The target is an acetyltransferase (GNAT) family protein from Salinicoccus.

Target sequence: MIHLSTERGISKEALLEFYSAKQIKKYENRDDALYEAVVKSDYLVTAWDGHRLVGIIRSSGDHIFTQYINNILIHDDYLTKGIGSKMMDMYLEETREVMDLYMMSGRKVAKAFTINWFEYRGFKRVAEVEGFQVFHKKQG

Starting minibinder sequence: DYEEALAELLEKMFNGELDQDEALRELFSIMPEYFDNEDDDDEDEEEEEVDELYKIMYSFIKDFFASQ

This is the structural model for those sequences.
């Protein structure tokens, strides 16, 4: 059973194992810096299969005007379980009083699913730069 | 497996159990949630195939409810 959490005390081992499995180049060989960045996130929503971290949304900003969503990541073996949708729903409830949410999706060719997935939740695509899509949601 | 869930979604639609918004919400929860990799294009063939299926399902749902 998948359990969602907003608790901040994430084991370094679980976090690094999760991110290592995602093979994101900018985080390679940067374990301590990555752990520190995740711990410093303003908002954090995680998904768990028992003790195994299987999903994360994290954002940086203030608690009033702006949040930038740094990651929306799901473990590859868990992609078809609606975890991203559940995490985003919880994240949006947690950040409901923040006026502006932003995210840059890391795709050079926007996928129809991703665009509609964000738009369904009230985001709008406000820019496209070199294949990257910038999404913005106005709240509050 | 998301293919079984998609078949169940279609059955609910044909049986009048869902409105458009409910159907789209289920679609978004069923499909694989490929997000935000800095990866290359060469390893995206499965993602492209899944996205084509998504487009078909999305278009069908919209057309189905427009005809109601």
């Amino acid at each position: 059973m998948i359990h969602l959490s907003t608790e901040r005390g994430i084991s370094k081992e679980a976090l690094l194992e999760f991110y290592s499995a995602k093979q994101i180049k900018k985080y390679e060989n940067r374990d301590d810096a990555l752990y520190e960045a995740v711990v410093k996130s303003d908002y954090l929503v995680t998904a768990w299969d028992g003790h195994r971290l299987v999903g994360i949304i994290r954002s940086s900003g203030d608690h009033i005007f702006t949040q930038y969503i740094n990651n929306i990541l799901i473990h590859d073996d868990y992609l078809t379980k609606g975890i991203g949708s559940k995490m985003m729903d919880m994240y949006l409830e947690e950040t409901r009083e923040v006026m502006d949410l932003y995210m840059m999706s890391g795709r050079k060719v926007a996928k129809a699913f991703t665009i509609n997935w964000f738009e369904y939740r009230g985001f709008k695509r406000v820019a496209e730069v070199e294949g990257f899509q910038v999404f913005h949601k106005k709240q509050g | 497996d998301y293919e079984e869930a998609l078949a169940e979604l279609l059955e609910k639609m044909f049986n009048g159990e869902l409105d458009q918004d409910e159907a789209l919400r289920e679609l978004f929860s069923i499909m694989p949630e490929y997000f935000d990799n800095e990866d290359d294009d060469d390893e995206d063939e499965e993602e492209e195939e899944v996205d084509e299926l998504y487009k078909i399902m999305y278009s069908f749902i919209k057309d189905f409810f427009a005809s109601q």

Every structure and outcome described here is a model's prediction, and none comes from an experiment.

The first round makes two loop mutations in the binder, Y34K and E43P: probably a better binder. Position 34 only grazes the target's L79 and T114, whether it holds tyrosine or lysine. E43 has no steady partner, while P43 just reaches the target's R107 and V109. Proline may help by restricting a flexible loop, but such faint contacts do not explain the gain or show which mutation matters. This variant becomes the parent, the design on which new mutations are made and judged.

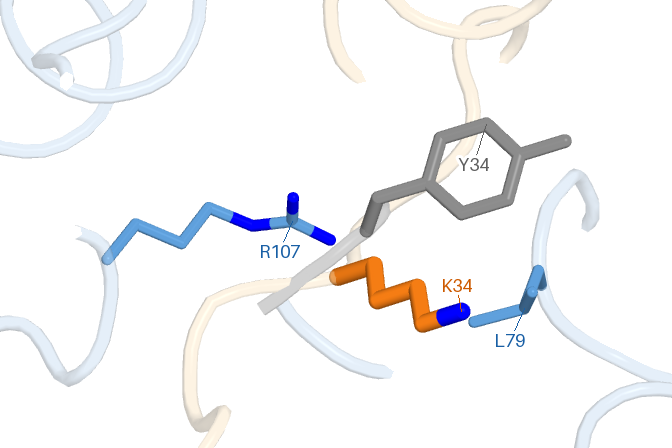
Y34K beside target residues L79 and R107, with the old side chain in gray, the new one in orange and the target's residues in blue. In every panel, a dashed line is a polar contact in that particular model; the description keeps to bonds found in a majority of the models.

With D36L, the binder is predicted to grip the target less well. D36 hydrogen-bonds to the target's N71 and rests against L73. Leucine cannot make that bond and moves to the target's hydrophobic I72, F113 and W117, while the binder's F35 loses contact with I72, W117 and F118. The leucine seems to compete for a patch its neighbor already fills. The parent keeps D36.

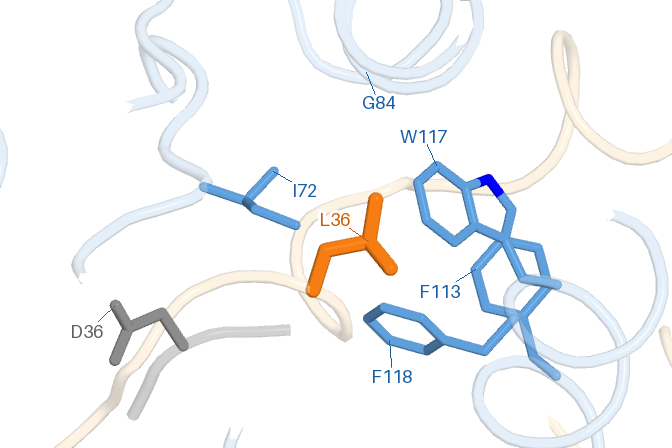
D36L, with the old binder laid onto the new pose, among target residues I72, F113, W117 and F118.

Combining K34T with D40N probably impairs binding. T34 settles against the target's L79. At position 40, removing the charge trades a salt bridge with the target's K108 for a hydrogen bond to the E130 backbone and contact with F132. The lost charge pair is a plausible cost, though the threonine could also be responsible. Neither mutation is kept.

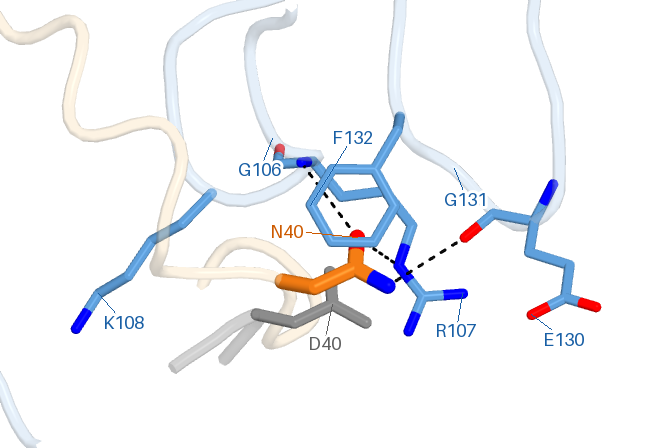
D40N near target residues K108, E130 and F132.

For E33Q, the prediction is that binding goes up. E33 lies in the binder's loop, against the start of a target helix. Glutamine keeps the hydrogen bonds to the target's L79, G84 and S85, but gives up those to I83 and W117. A neutral amide costs less to pull out of water than a carboxylate, which may outweigh the lost bonds. Farther away, the binder's D44 gains a salt bridge to target K108 while its R25 loses one to target D89, so the benefit need not be local. Q33 joins the parent.

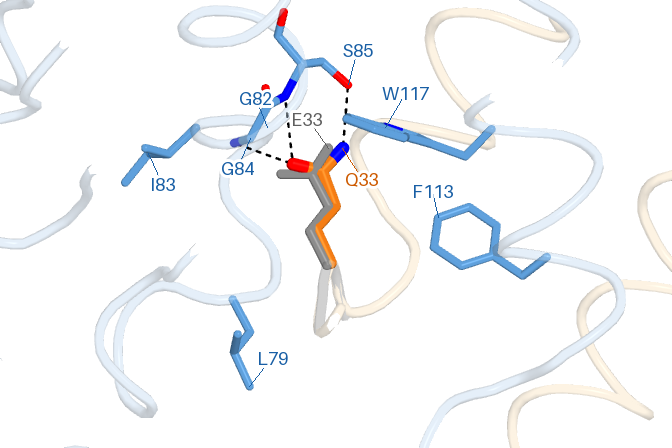
E33Q with target residues L79, G82, I83, G84, S85, F113 and W117.

Against the parent, D44E with K55I likely loses on binding. The longer acid at loop position 44 still pairs with the target's K108, and I55, in the binder's third helix, touches target A112 as the lysine does. The binder's F35 even regains contact with target I72. These contacts do not account for the decline, and the parent stands.

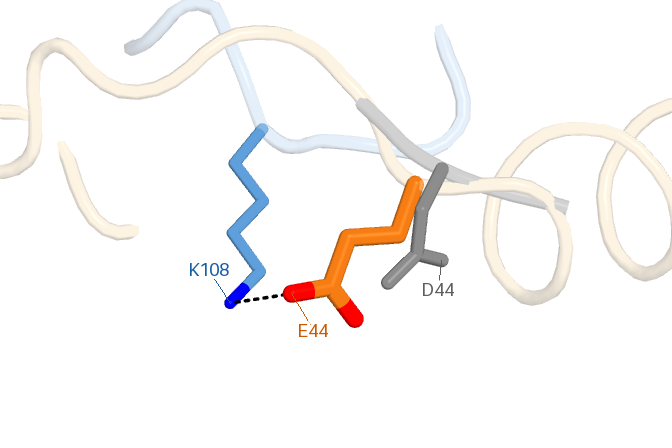
D44E next to the target's K108.

In the variant carrying K34N and D42E, the modelled interaction weakens. N34 rests on the target's L79 and removes a positive charge from beside K108, which looks harmless. However, D42 forms a salt bridge with the target's R107, whereas E42 only skims R107 and K108. Side-chain length may matter here even when charge is conserved. Both mutations are dropped.

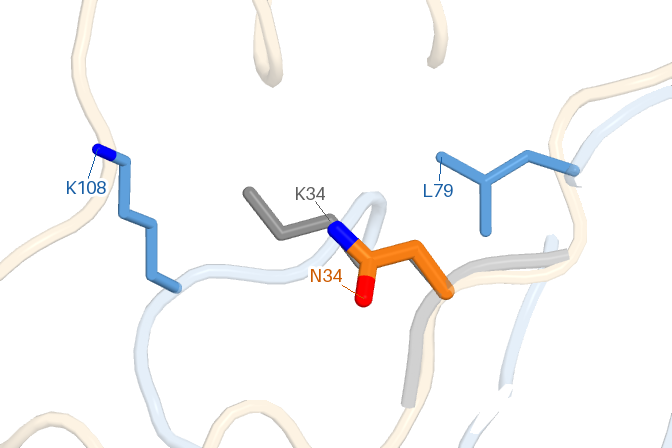
K34N beside target residues L79 and K108.

Next come E38Q and D40W in the loop: probably a much worse binder. Q38 replaces a salt bridge to the target's K26 with a hydrogen bond. W40 keeps a backbone hydrogen bond to target R107 and spreads its ring over R107, E130 and F132. Removing two acids near a basic surface, or forcing in a bulky ring, may cost more than the added contact returns. The parent is unchanged.

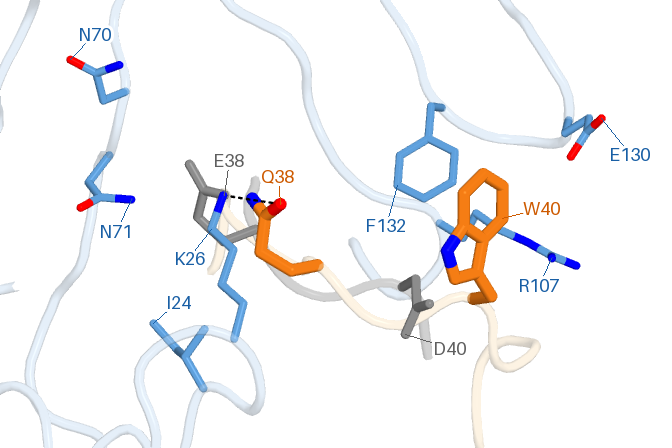
E38Q and D40W with target residues I24, K26, R107, E130 and F132.

With F28L and Y54F, the binder is expected to grip about as well as before. In the second helix, L28 meets the same target residues as F28: F113, N116, W117 and Y120. In the third, F54 stays against the target's A112, F113 and N116, but lacks the hydroxyl that bonds to N116. That bond appears dispensable, although a new salt bridge from binder D36 to target K22 could mask a cost. The pair is not adopted.

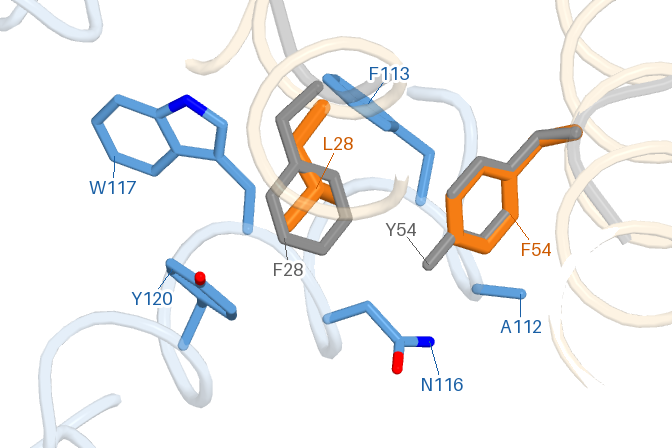
F28L and Y54F against target residues A112, F113, N116, W117 and Y120.

Y54L on its own probably impairs binding severely. Tyrosine covers the target's A112, F113 and N116, whereas the leucine variant cannot be placed reliably on the target, leaving no new contacts to read. Since phenylalanine is tolerated in the previous round, the likely requirement is the broad aromatic ring, which a shorter, branched side chain cannot replace. The parent retains Y54.

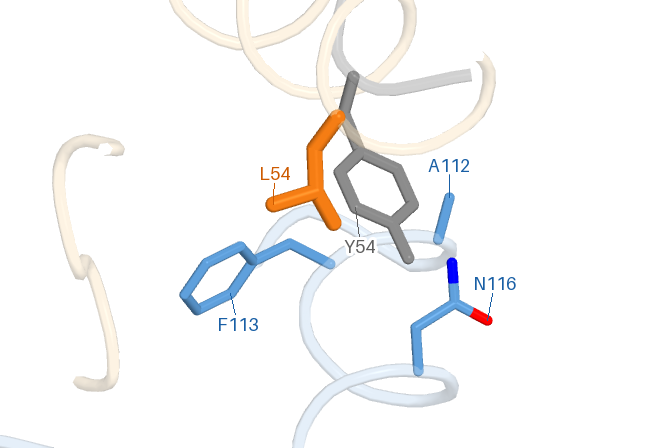
Y54L with target residues A112, F113 and N116.

The call for S29D with I30V, both in the second helix, is that predicted binding rises. D29 preserves serine's backbone hydrogen bond with the target's G82, fits more closely against it and adds a hydrogen bond to S85. Position 30 only brushes target T80 either way. The salt bridge from binder R25 to target D89 returns, while that from binder E38 to target K26 goes. The contacts point toward D29, but the round does not isolate it. Both mutations are carried forward.

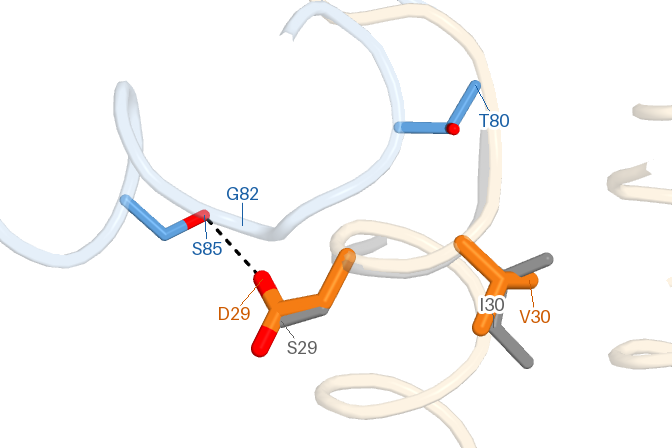
S29D and I30V near target residues T80, G82 and S85.

Against this new parent, the combination of P32V, D39N and K55R likely loses by a wide margin. Loop residue P32 sits on the target's T80, whereas V32 turns to I74, L79 and F113. N39 gains a backbone hydrogen bond with target R107, and R55 stays on target A112. Meanwhile, the binder's D29 and Q33 lose their backbone bonds to target G82 and L79, suggesting that the rigid proline holds this stretch in shape. None of the three is kept.

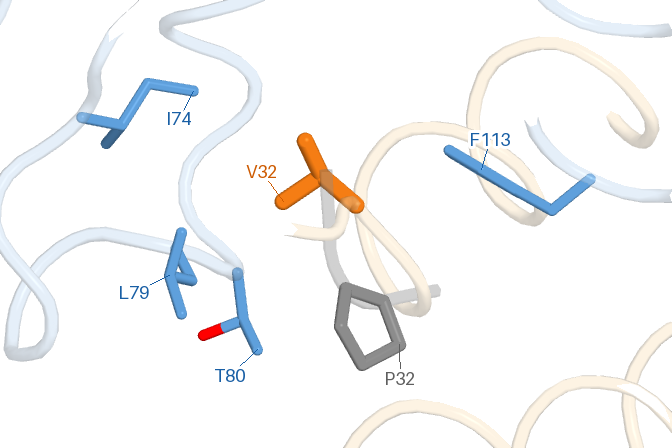
P32V among target residues I74, L79, T80 and F113.

In the variant with E38D, Y54F and K55V, the computed interaction strengthens. D38 rests against the target's I24, which E38 hardly reaches. F54 keeps the ring contacts without the hydrogen bond to target N116, and V55 draws back from target A112. The binder's E47 also gains a salt bridge to target K108. No single mutation can take the credit, and all three enter the parent.

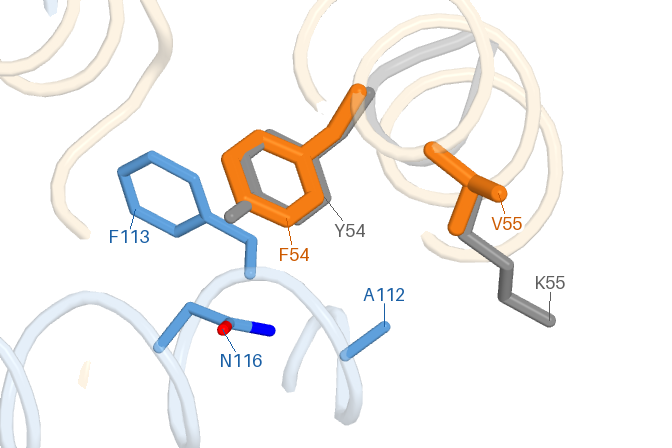
Y54F and K55V beside target residues A112, F113 and N116.

Then L10A is paired with F28L: probably a neutral change. Position 10, in the first helix, has no lasting contact with the target in either form. L28 again covers the same target patch as F28, so the smaller hydrophobic side chain seems adequate. The parent stays as it is.

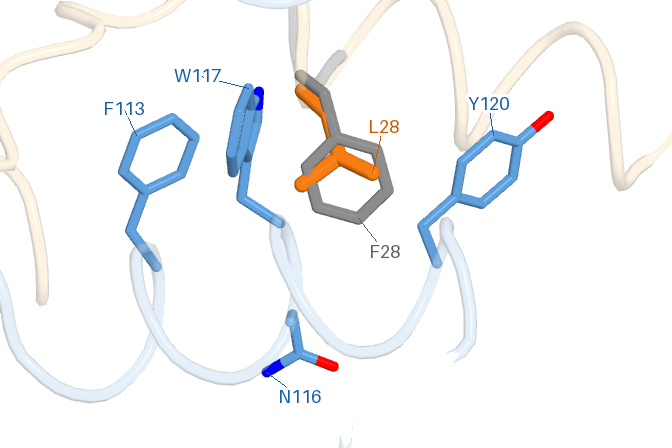
F28L against target residues F113, N116, W117 and Y120.

With F35Y and D38E, the binder is predicted to grip far less well. F35 nestles among the target's I72, F113, T114 and W117; Y35 leaves T114 and reaches I74 and G84. E38 gains a salt bridge to target K26 and hydrogen bonds to Y27 and N71. Yet the binder's Q33 loses its hold on target L79 and G82. The added hydroxyl may fit poorly in a largely hydrophobic site and displace the loop, although E38 could also pull it away. Both mutations are discarded.

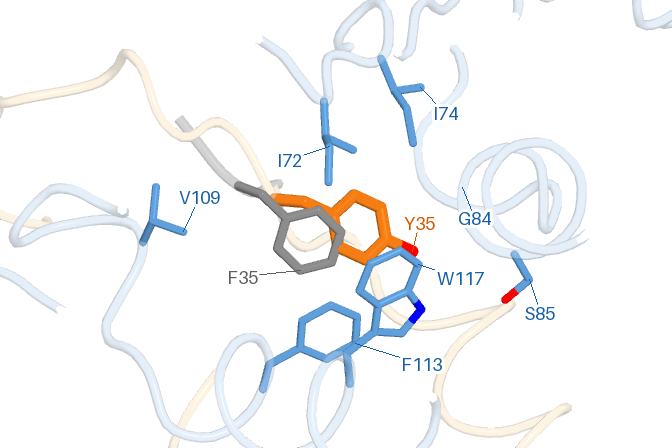
F35Y among target residues I72, I74, G84, F113 and W117.

F28L with N37E probably makes no difference to binding. L28 keeps its familiar partners. In the loop, E37 gives up asparagine's hydrogen bond to the backbone of target N70 and only grazes G106, which suggests that this bond contributes little. The parent is retained.

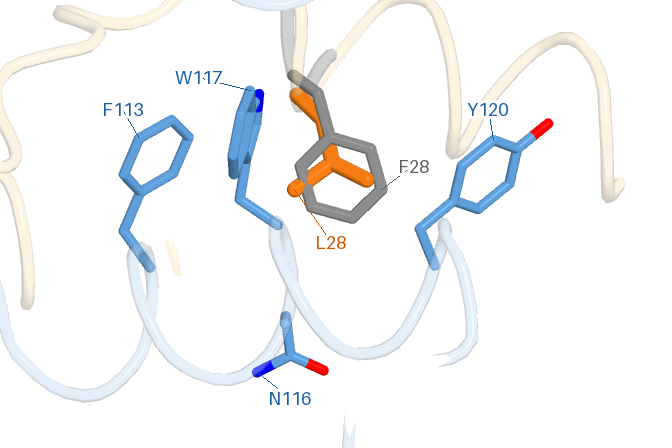
F28L with the target's F113, N116, W117 and Y120.

For F28L with D40E, predicted binding is flat. L28 occupies the same patch again, while E40 exchanges a salt bridge with target K25 for a backbone hydrogen bond to R107. Position 40 stays acidic here, unlike in the poorer variants containing N40 or W40. Its charge may matter more than its exact partner, though each comparison includes a second mutation. Nothing is carried forward.

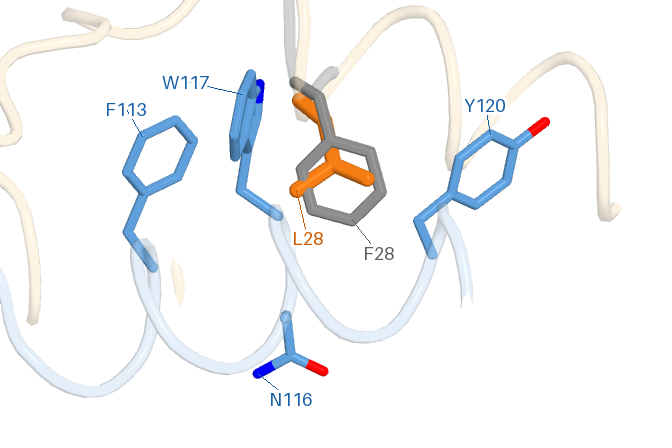
F28L beside target residues F113, N116, W117 and Y120.

Against the parent, R25K, F35Y and D51I together likely lose heavily. The variant has no trustworthy bound arrangement, so only the parent's contacts offer clues. There, R25 pairs with target D89, F35 fills its hydrophobic site, and D51 hydrogen-bonds to the backbone of target K111, A112 and F113. Aspartate suits the exposed backbone amides at the start of a helix, and an isoleucine side chain cannot bond to them. Any of the three mutations could contribute, and all are rejected.

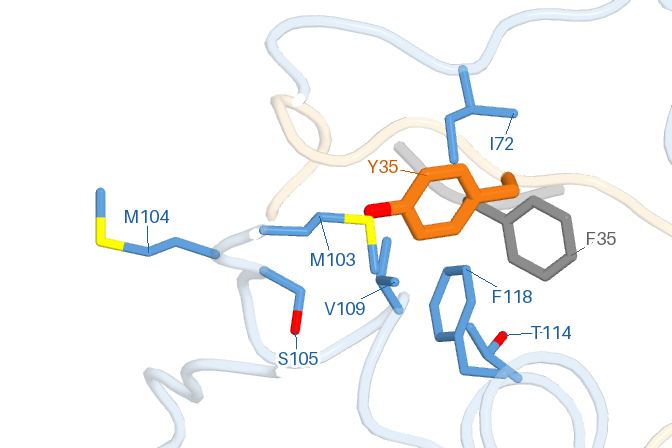
F35Y with target residues I72, M103, V109, T114 and F118.

In the F35N and E47F variant, the modelled interaction is greatly weakened. The small, polar N35 makes only glancing contact with the target's I72 and V109. In the third helix, F47 forfeits glutamate's salt bridge to target K108. The binder shifts, and its Q33 loses the hydrogen bonds to target S85. Losing both a hydrophobic anchor and a charge pair plausibly explains the drop, and the parent holds.

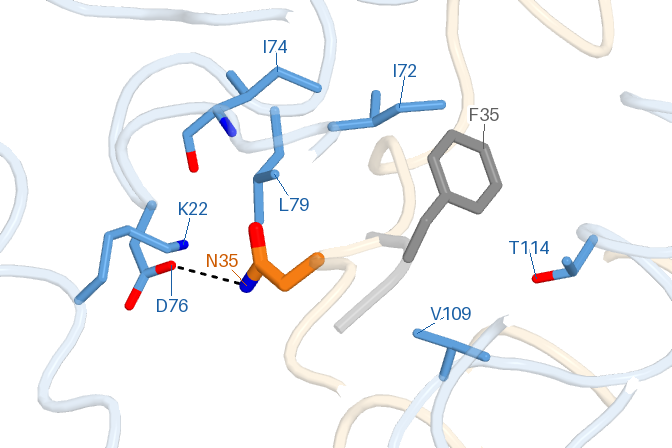
F35N near target residues I72, I74, L79, V109 and T114.

The best design overall carries S29D, I30V, E33Q, Y34K, E38D, E43P, Y54F and K55V. It is predicted to bind far better than the starting design, and its interface is modelled with confidence.

Final sequence: DYEEALAELLEKMFNGELDQDEALRELFDVMPQKFDNDDDDDPDEEEEEVDELFVIMYSFIKDFFASQ

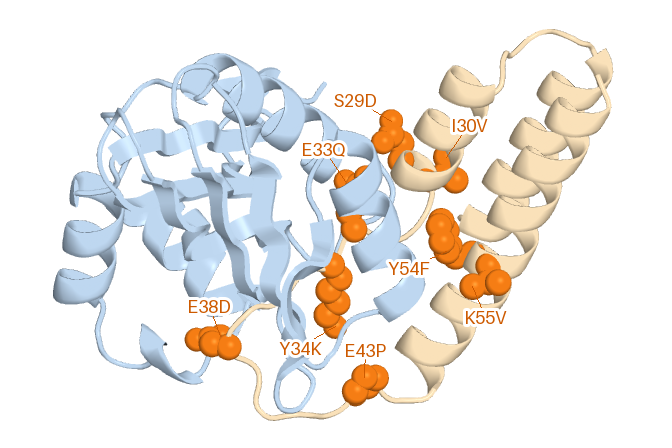
The whole final complex, with the target in pale blue, the binder in pale orange and the side chains that differ from the start as orange spheres.

The predictions favor a binder that covers the target's surface around F113 and W117 with hydrophobic side chains. That means phenylalanine at binder position 35, an aromatic ring at 54, and either phenylalanine or leucine at 28. Around this core, they favor polar groups that meet the starts of target helices: the binder's D29 and Q33 near target G82 to S85, with P32 probably shaping that stretch, and its D51 against the backbone of target K111 to F113. They also favor complementary charge, with binder acids at 40, 42, 44 and 47 facing the target's K25, R107 and K108, and binder R25 facing target D89.

The clearest things to avoid in the binder are leucine at 54 and leucine at 36, each tested alone. Evidence from combined mutations also argues against adding polarity at 35, replacing P32, lengthening D42, or removing the acids at 40, 47 and 51. Extra contacts are not expected to help when they come at the expense of the fit around the binder's Q33 and F35.